# Mutating a helical minibinder against a bacterial DUF2203 domain-containing protein

Target sequence, possibly one domain of the protein: MVIVVRDECRKVERVALDALNTAIAAKDSAYNERNQLIAFLARVLAGSGYTVGLGQHDPEDKEWEDDWRNIVYMELPSGQVSWHIHDSELDQFAWLPTYEKPWDGHDTPEKYRRLAKAGI

Starting binder, 78 residues: HLSRAQRSRLLSLAFKVQNDVVDLAERTNASKKRLEEFAEILIQKEARKHGLSEEEIEELRRMAGALLEIVVKVMGIQ

In silico complex, binder last:
Amino acid sequence: MVIVVRDECRKVERVALDALNTAIAAKDSAYNERNQLIAFLARVLAGSGYTVGLGQHDPEDKEWEDDWRNIVYMELPSGQVSWHIHDSELDQFAWLPTYEKPWDGHDTPEKYRRLAKAGI
Amino acid sequence: HLSRAQRSRLLSLAFKVQNDVVDLAERTNASKKRLEEFAEILIQKEARKHGLSEEEIEELRRMAGALLEIVVKVMGIQ
Repeated sequence: MVIVVRDECRKVERVALDALNTAIAAKDSAYNERNQLIAFLARVLAGSGYTVGLGQHDPEDKEWEDDWRNIVYMELPSGQVSWHIHDSELDQFAWLPTYEKPWDGHDTPEKYRRLAKAGI
Repeated sequence: HLSRAQRSRLLSLAFKVQNDVVDLAERTNASKKRLEEFAEILIQKEARKHGLSEEEIEELRRMAGALLEIVVKVMGIQ
């Protein structure tokens, strides 16, 4: 959730030298929190009958590094949403079935619009 | 005031609580009220286990509550 990231930013603004060390720790913490949220959403949606699956980025698309090619896809009533998952985190998503549809072209602003519209 | 590390730990506990709530919701026809009551029991259990302060317990409740709203909306729970 974005609230946790905002709280970390406020702390960084308060203390210049300690802020650097806090920002490094906050980045790692925010990443872990992101993955926990994605896993939680996947579980709740999949358990409710929504399509949730694990796909892969086209290896010929050079936007993403090789170890970021796994993608968790979720089909909300408002549309498709997705997140790249690092290979190191794959174990917590390995239970998902293969996602067989292509990325529909949504960008990050559209993803958050679709999440908000679905009440998430 | 809670530190970044404290908040991160509390959020992980909130996911733990709400994963158990989802387990209950998947196995029964529990109402939203019953799920809230179960979540509070689990929050108190985690609070005792980890020696959480009053401030930490309130933050954990807030986080778990936000996650529960997602659960009830997605699963169509009344």

The site follows a target helix from polar Ser29, Glu33 and Gln36 to hydrophobic Leu37, Phe40, Leu41, Val44 and Leu45, with Arg43, Ser48 and the loop residues Tyr50 and Ile120 alongside. The binder's first helix covers the polar stretch, Phe40 and Arg43, while its third helix meets the hydrophobic patch. All structures and outcomes here are computed, not measured. Each mutant is built on and compared with the current lead, initially the starting binder.

## 1. F15S + D23W

F15S + D23W ranks far worse. In the current lead, binder Phe15 rests against target Gln36, Leu37 and Phe40, and binder Asp23 pairs with target Arg43. Losing both hydrophobic cover and a complementary charge is a plausible cause, but the mutant cannot be placed reliably.

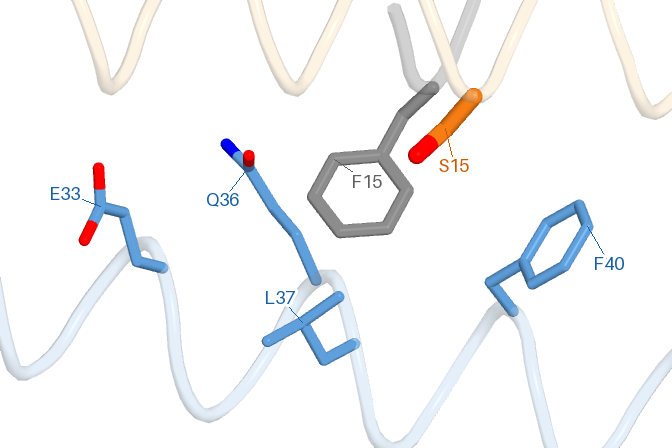
F15S near target Glu33, Gln36, Leu37 and Phe40, with the old side chain gray, the new one orange and target residues blue. Only one of the repeated predictions is pictured each time, with dashes for its possible hydrogen bonds; the discussion ignores those that don't recur across predictions.

## 2. S8N + D23Q + E26K

S8N + D23Q + E26K is expected to reduce affinity sharply. Binder Ser8 originally hydrogen-bonds to target Ser29 and Glu33, while binder Asp23 and Glu26 form salt bridges with target Arg43. Removing both acids and adding lysine may repel that arginine, though no dependable model confirms this.

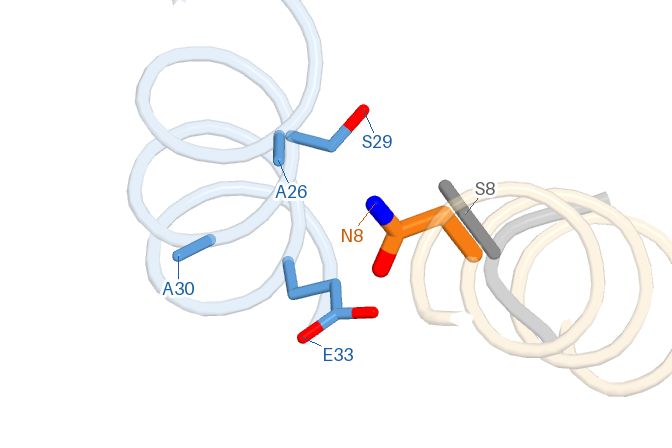
S8N beside target Ala26, Ser29, Ala30 and Glu33.

## 3. F15R + E26D

With F15R + E26D, the design ranks much worse. Its binding mode is uncertain. Arginine would bring a charge to the target's nonpolar Leu37 and Phe40, and the shorter acid might struggle to reach target Arg43.

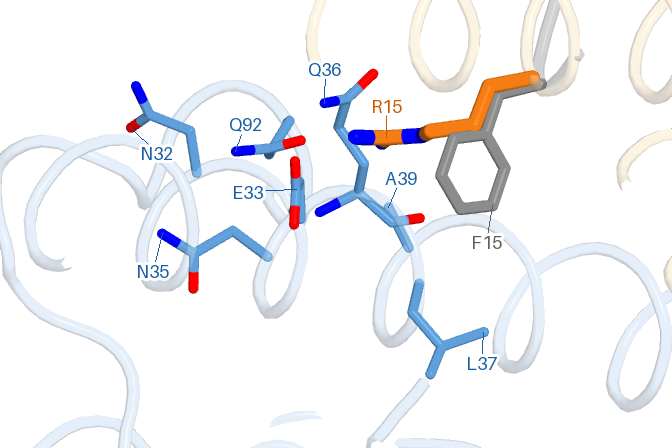
F15R overlaid on the earlier pose, near target Glu33, Gln36 and Leu37.

## 4. N19D + E26S + V74A

A large drop in predicted affinity follows N19D + E26S + V74A. Two partners of target Arg43 change, and alanine shortens the valine that touches target Val44, Leu45 and Tyr50. No trustworthy complex emerges, and the three effects cannot be separated.

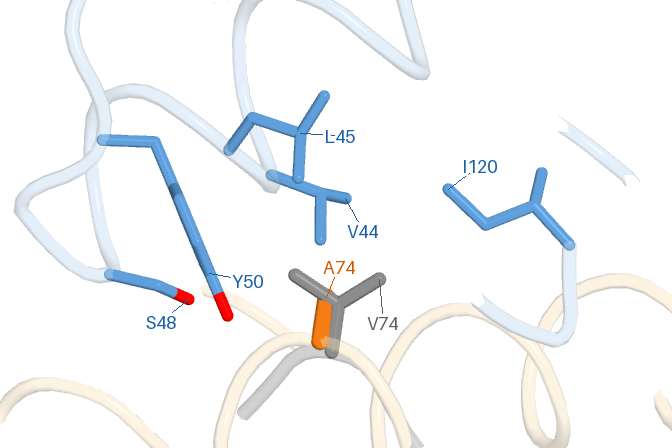
V74A among target Val44, Leu45, Ser48 and Tyr50.

## 5. F15H + V22Y

F15H + V22Y ranks far below the current lead. Both original side chains touch target Phe40. Histidine is more polar than phenylalanine and tyrosine much bulkier than valine, so that packing may suffer, but the mutant's placement remains unresolved.

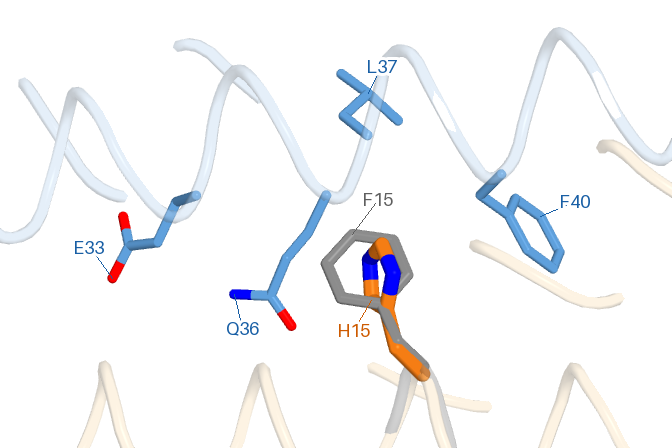
F15H superimposed on the earlier pose, beside target Gln36, Leu37 and Phe40.

## 6. E26L + G65A

E26L + G65A ranks better and becomes the current lead. Binder position 26 trades its salt bridge with target Arg43 for contact with target Gly47, and binder Val22 leaves Arg43 to join binder Met75 against target Val44. Position 65 makes no lasting target contact before or after, although alanine may steady the third helix. Either mutation could be responsible.

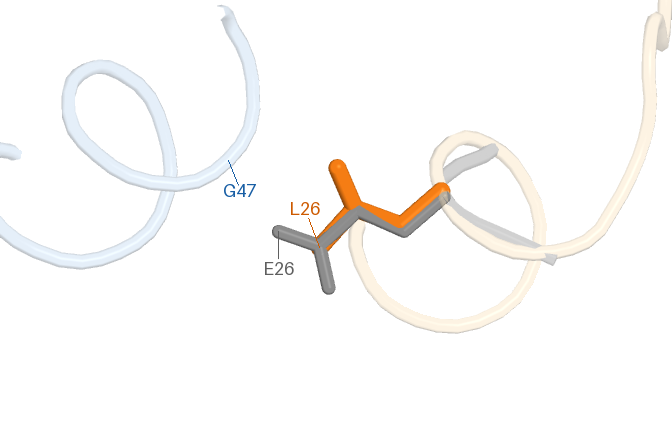
E26L near target Gly47, with the old binder laid onto the new pose.

## 7. M63I + V74S

M63I + V74S is expected to reduce affinity greatly. Binder Ser74 makes a backbone hydrogen bond with target Ser48 but gives up valine's packing against target Val44, Leu45 and Tyr50, and the binder shifts. Binder position 63 stays off the interface, so the lost hydrophobic contact is the likelier cause.

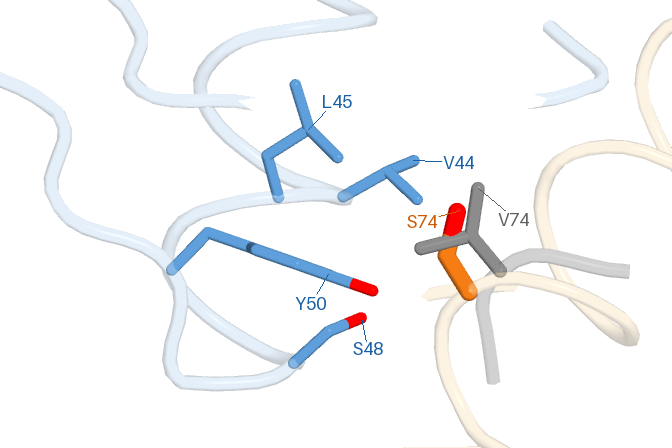
V74S with target Val44, Leu45, Ser48 and Tyr50.

## 8. S12M + M75K

S12M + M75K is expected to enhance affinity, and both mutations carry forward. Binder Met12 replaces serine's hydrogen bond to target Gln36 with packing along target Glu33 and Gln36. Binder Lys75 gives up methionine's contact with target Val44 and only grazes target Ser48. The gain may come from Met12, since even polar side chains offer carbon stems to pack against.

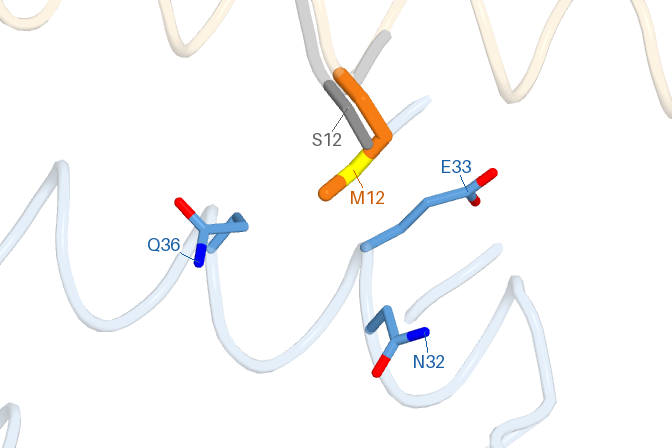
S12M alongside target Asn32, Glu33 and Gln36.

## 9. L67M + V71P

The L67M + V71P mutant ranks far worse. Binder Leu67 and Val71 both lean on target Phe40 in the current lead, whereas the mutant has no credible docked arrangement. Proline lacks the backbone hydrogen-bond donor a helix needs and probably distorts the third helix.

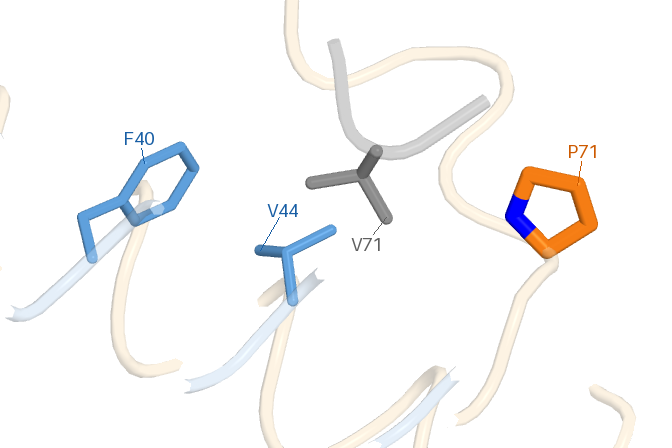
V71P placed on the earlier pose, next to target Phe40 and Val44.

## 10. S8H + I70W

S8H + I70W ranks worse. Binder His8 keeps the hydrogen bond to target Glu33 and adds packing. Binder Trp70 retains target Phe40 and Ile120, exchanging target Val2 for Leu41, Val44 and Leu45. However, binder Lys73 loses target Gly119 and binder Val74 loses target Leu45, suggesting that the large ring displaces its neighbors.

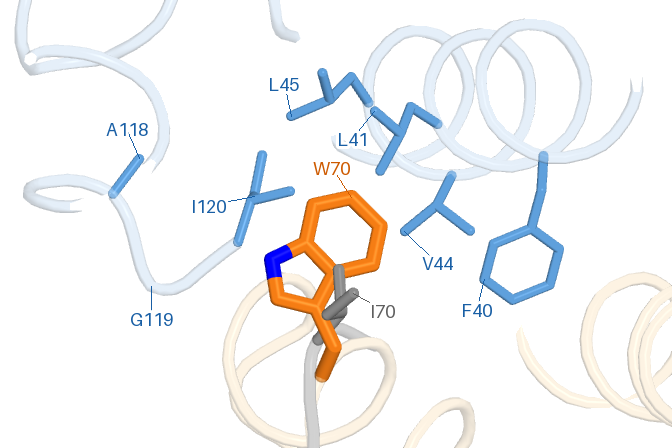
I70W amid target Phe40, Leu41, Val44, Leu45 and Ile120.

## 11. S8Q + D23E

Predicted affinity falls with S8Q + D23E. The hydrogen bond from binder position 8 moves from target Glu33 to Ser29, and binder Glu23 fails to keep aspartate's salt bridge with target Arg43. The binder shifts, costing contacts at its Arg4, Gln18 and Asn19. Side-chain length apparently matters at one or both positions.

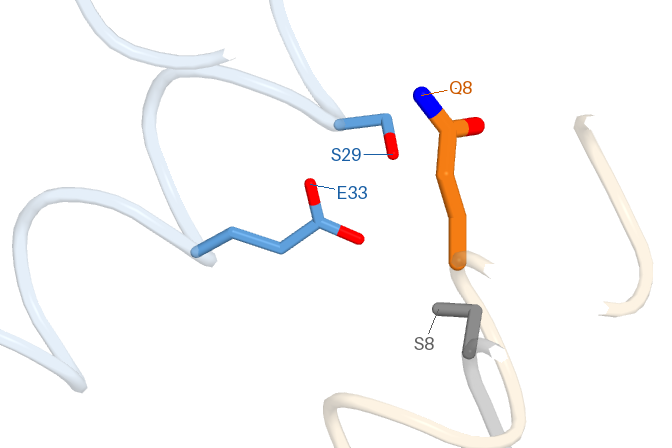
S8Q next to target Ser29 and Glu33.

## 12. L11I + N19D

L11I + N19D ranks about level, leaving the current lead in place. Binder Ile11 keeps target Glu33 but loses target Met1 and Val5, while binder Asp19 turns a hydrogen bond with target Arg43 into a salt bridge. Binder Arg4 also loses its pairing with target Glu33. Gains and losses may cancel.

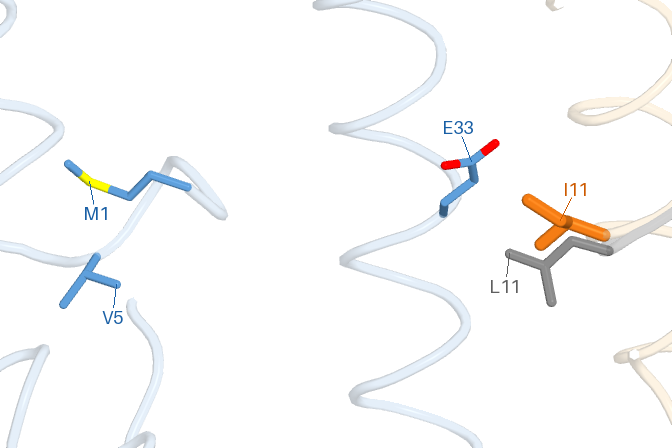
L11I with target Met1, Val5 and Glu33.

## 13. R4D + I70L

R4D + I70L is expected to reduce affinity. Binder Asp4 loses arginine's salt bridge with target Glu33 and may be repelled by it. Binder Leu70 keeps target Phe40 and Ile120 and swaps target Val2 for Leu41, while binder Asn19 and Lys73 lose packing. Neither mutation is tested alone.

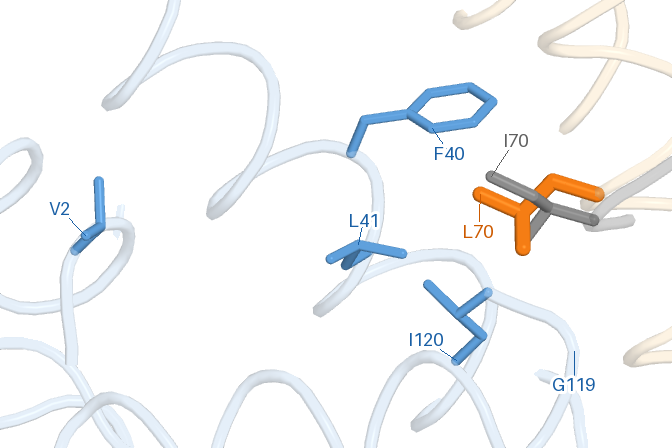
I70L near target Val2, Phe40, Leu41 and Ile120.

## 14. R4Y + K73Q

With R4Y + K73Q, the design ranks worse. Binder Tyr4 replaces the salt bridge to target Glu33 with contacts to target Ala26 and Ser29, including a hydrogen bond to the alanine's backbone. Binder Gln73 only brushes target Ala118 and Gly119, where lysine rested against the glycine. The new contacts apparently do not repay the losses.

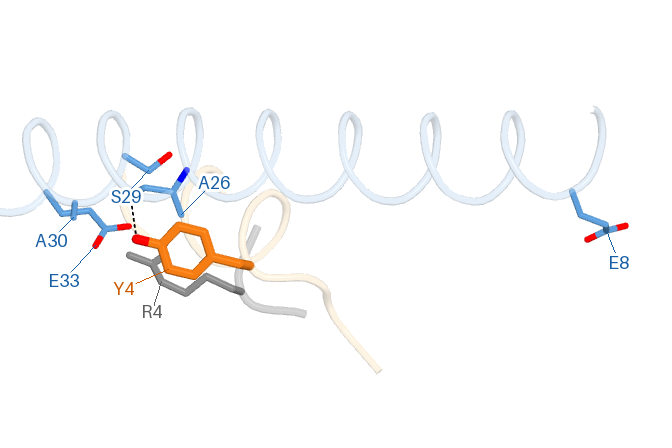
R4Y beside target Ala26, Ser29, Ala30 and Glu33.

## 15. F15L + L26E + V74I

F15L + L26E + V74I ranks better and takes over as the current lead. Binder Leu15 keeps target Gln36 and Phe40 but releases Leu37. Binder Glu26 restores the salt bridge to target Arg43, and binder Ile74 meets the same target Val44, Leu45 and Tyr50 as valine, perhaps more fully. Binder Lys75 also gains a hydrogen bond to target Ser48. No single mutation can claim the credit.

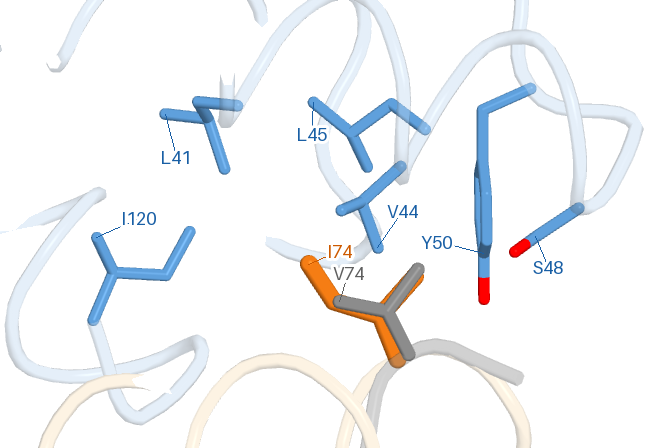
V74I among target Val44, Leu45, Ser48 and Tyr50.

## 16. Q18W + N19V

A steep loss of affinity is expected from Q18W + N19V. Binder Trp18 touches target Phe40 as glutamine did, but binder Val19 loses asparagine's contact with that ring and its hydrogen bond to target Arg43. Binder Val22 also leaves both residues, suggesting that the center of the interface loosens.

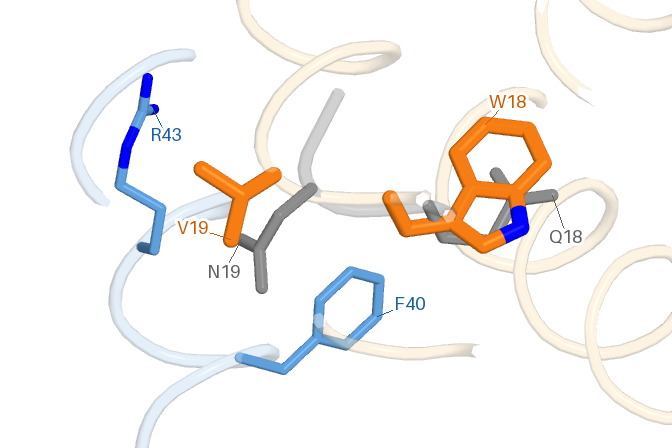
Q18W and N19V with target Phe40 and Arg43.

## 17. V22W + I74L

V22W + I74L ranks far worse. Binder Trp22 leaves target Phe40 and lies across target Arg43, Val44 and Gly47, while binder Leu74 loses target Tyr50. The binder moves, breaking its Glu26 salt bridge and Lys75 hydrogen bond. Excess bulk at 22, altered branching at 74, or both may explain this.

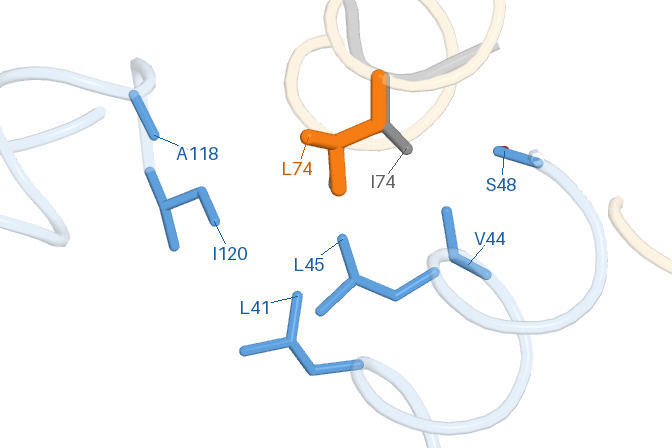
I74L near target Val44, Leu45 and Ser48, with the old binder laid onto the new pose.

## The resulting design and what the target favors

Mutant 15 is the best overall and ranks far better than the start, with a confidently predicted interface. It carries S12M + F15L + G65A + V74I + M75K, position 26 having returned to glutamate.

Final sequence: HLSRAQRSRLLMLALKVQNDVVDLAERTNASKKRLEEFAEILIQKEARKHGLSEEEIEELRRMAAALLEIVVKIKGIQ

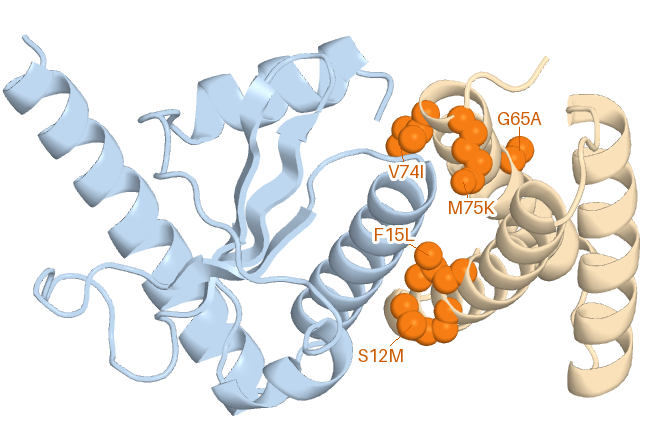
The final complex, with the target pale blue, the binder pale orange and side chains that differ from the start as orange spheres.

The predictions favor moderately sized hydrophobic residues around target Phe40, supplied by binder Leu15, Val22, Leu67 and Val71. Isoleucine suits binder position 70 beside target Ile120, and a β-branched isoleucine or valine suits position 74 against target Val44, Leu45 and Tyr50.

Around this core, they favor polar or acidic partners for target Arg43: binder Asn19, Asp23 and Glu26, although the last can be replaced in some combinations. Binder Ser8, Leu11 and Met12 cover target Glu33 and Gln36, binder Lys75 reaches target Ser48, and binder Ala65 may support its helix.

The changes to avoid, all inferred from combined mutations, are polar or charged residues at binder position 15, large aromatics at 22 or 70, small side chains at 74, proline within the third helix, and removal of several of target Arg43's partners at once.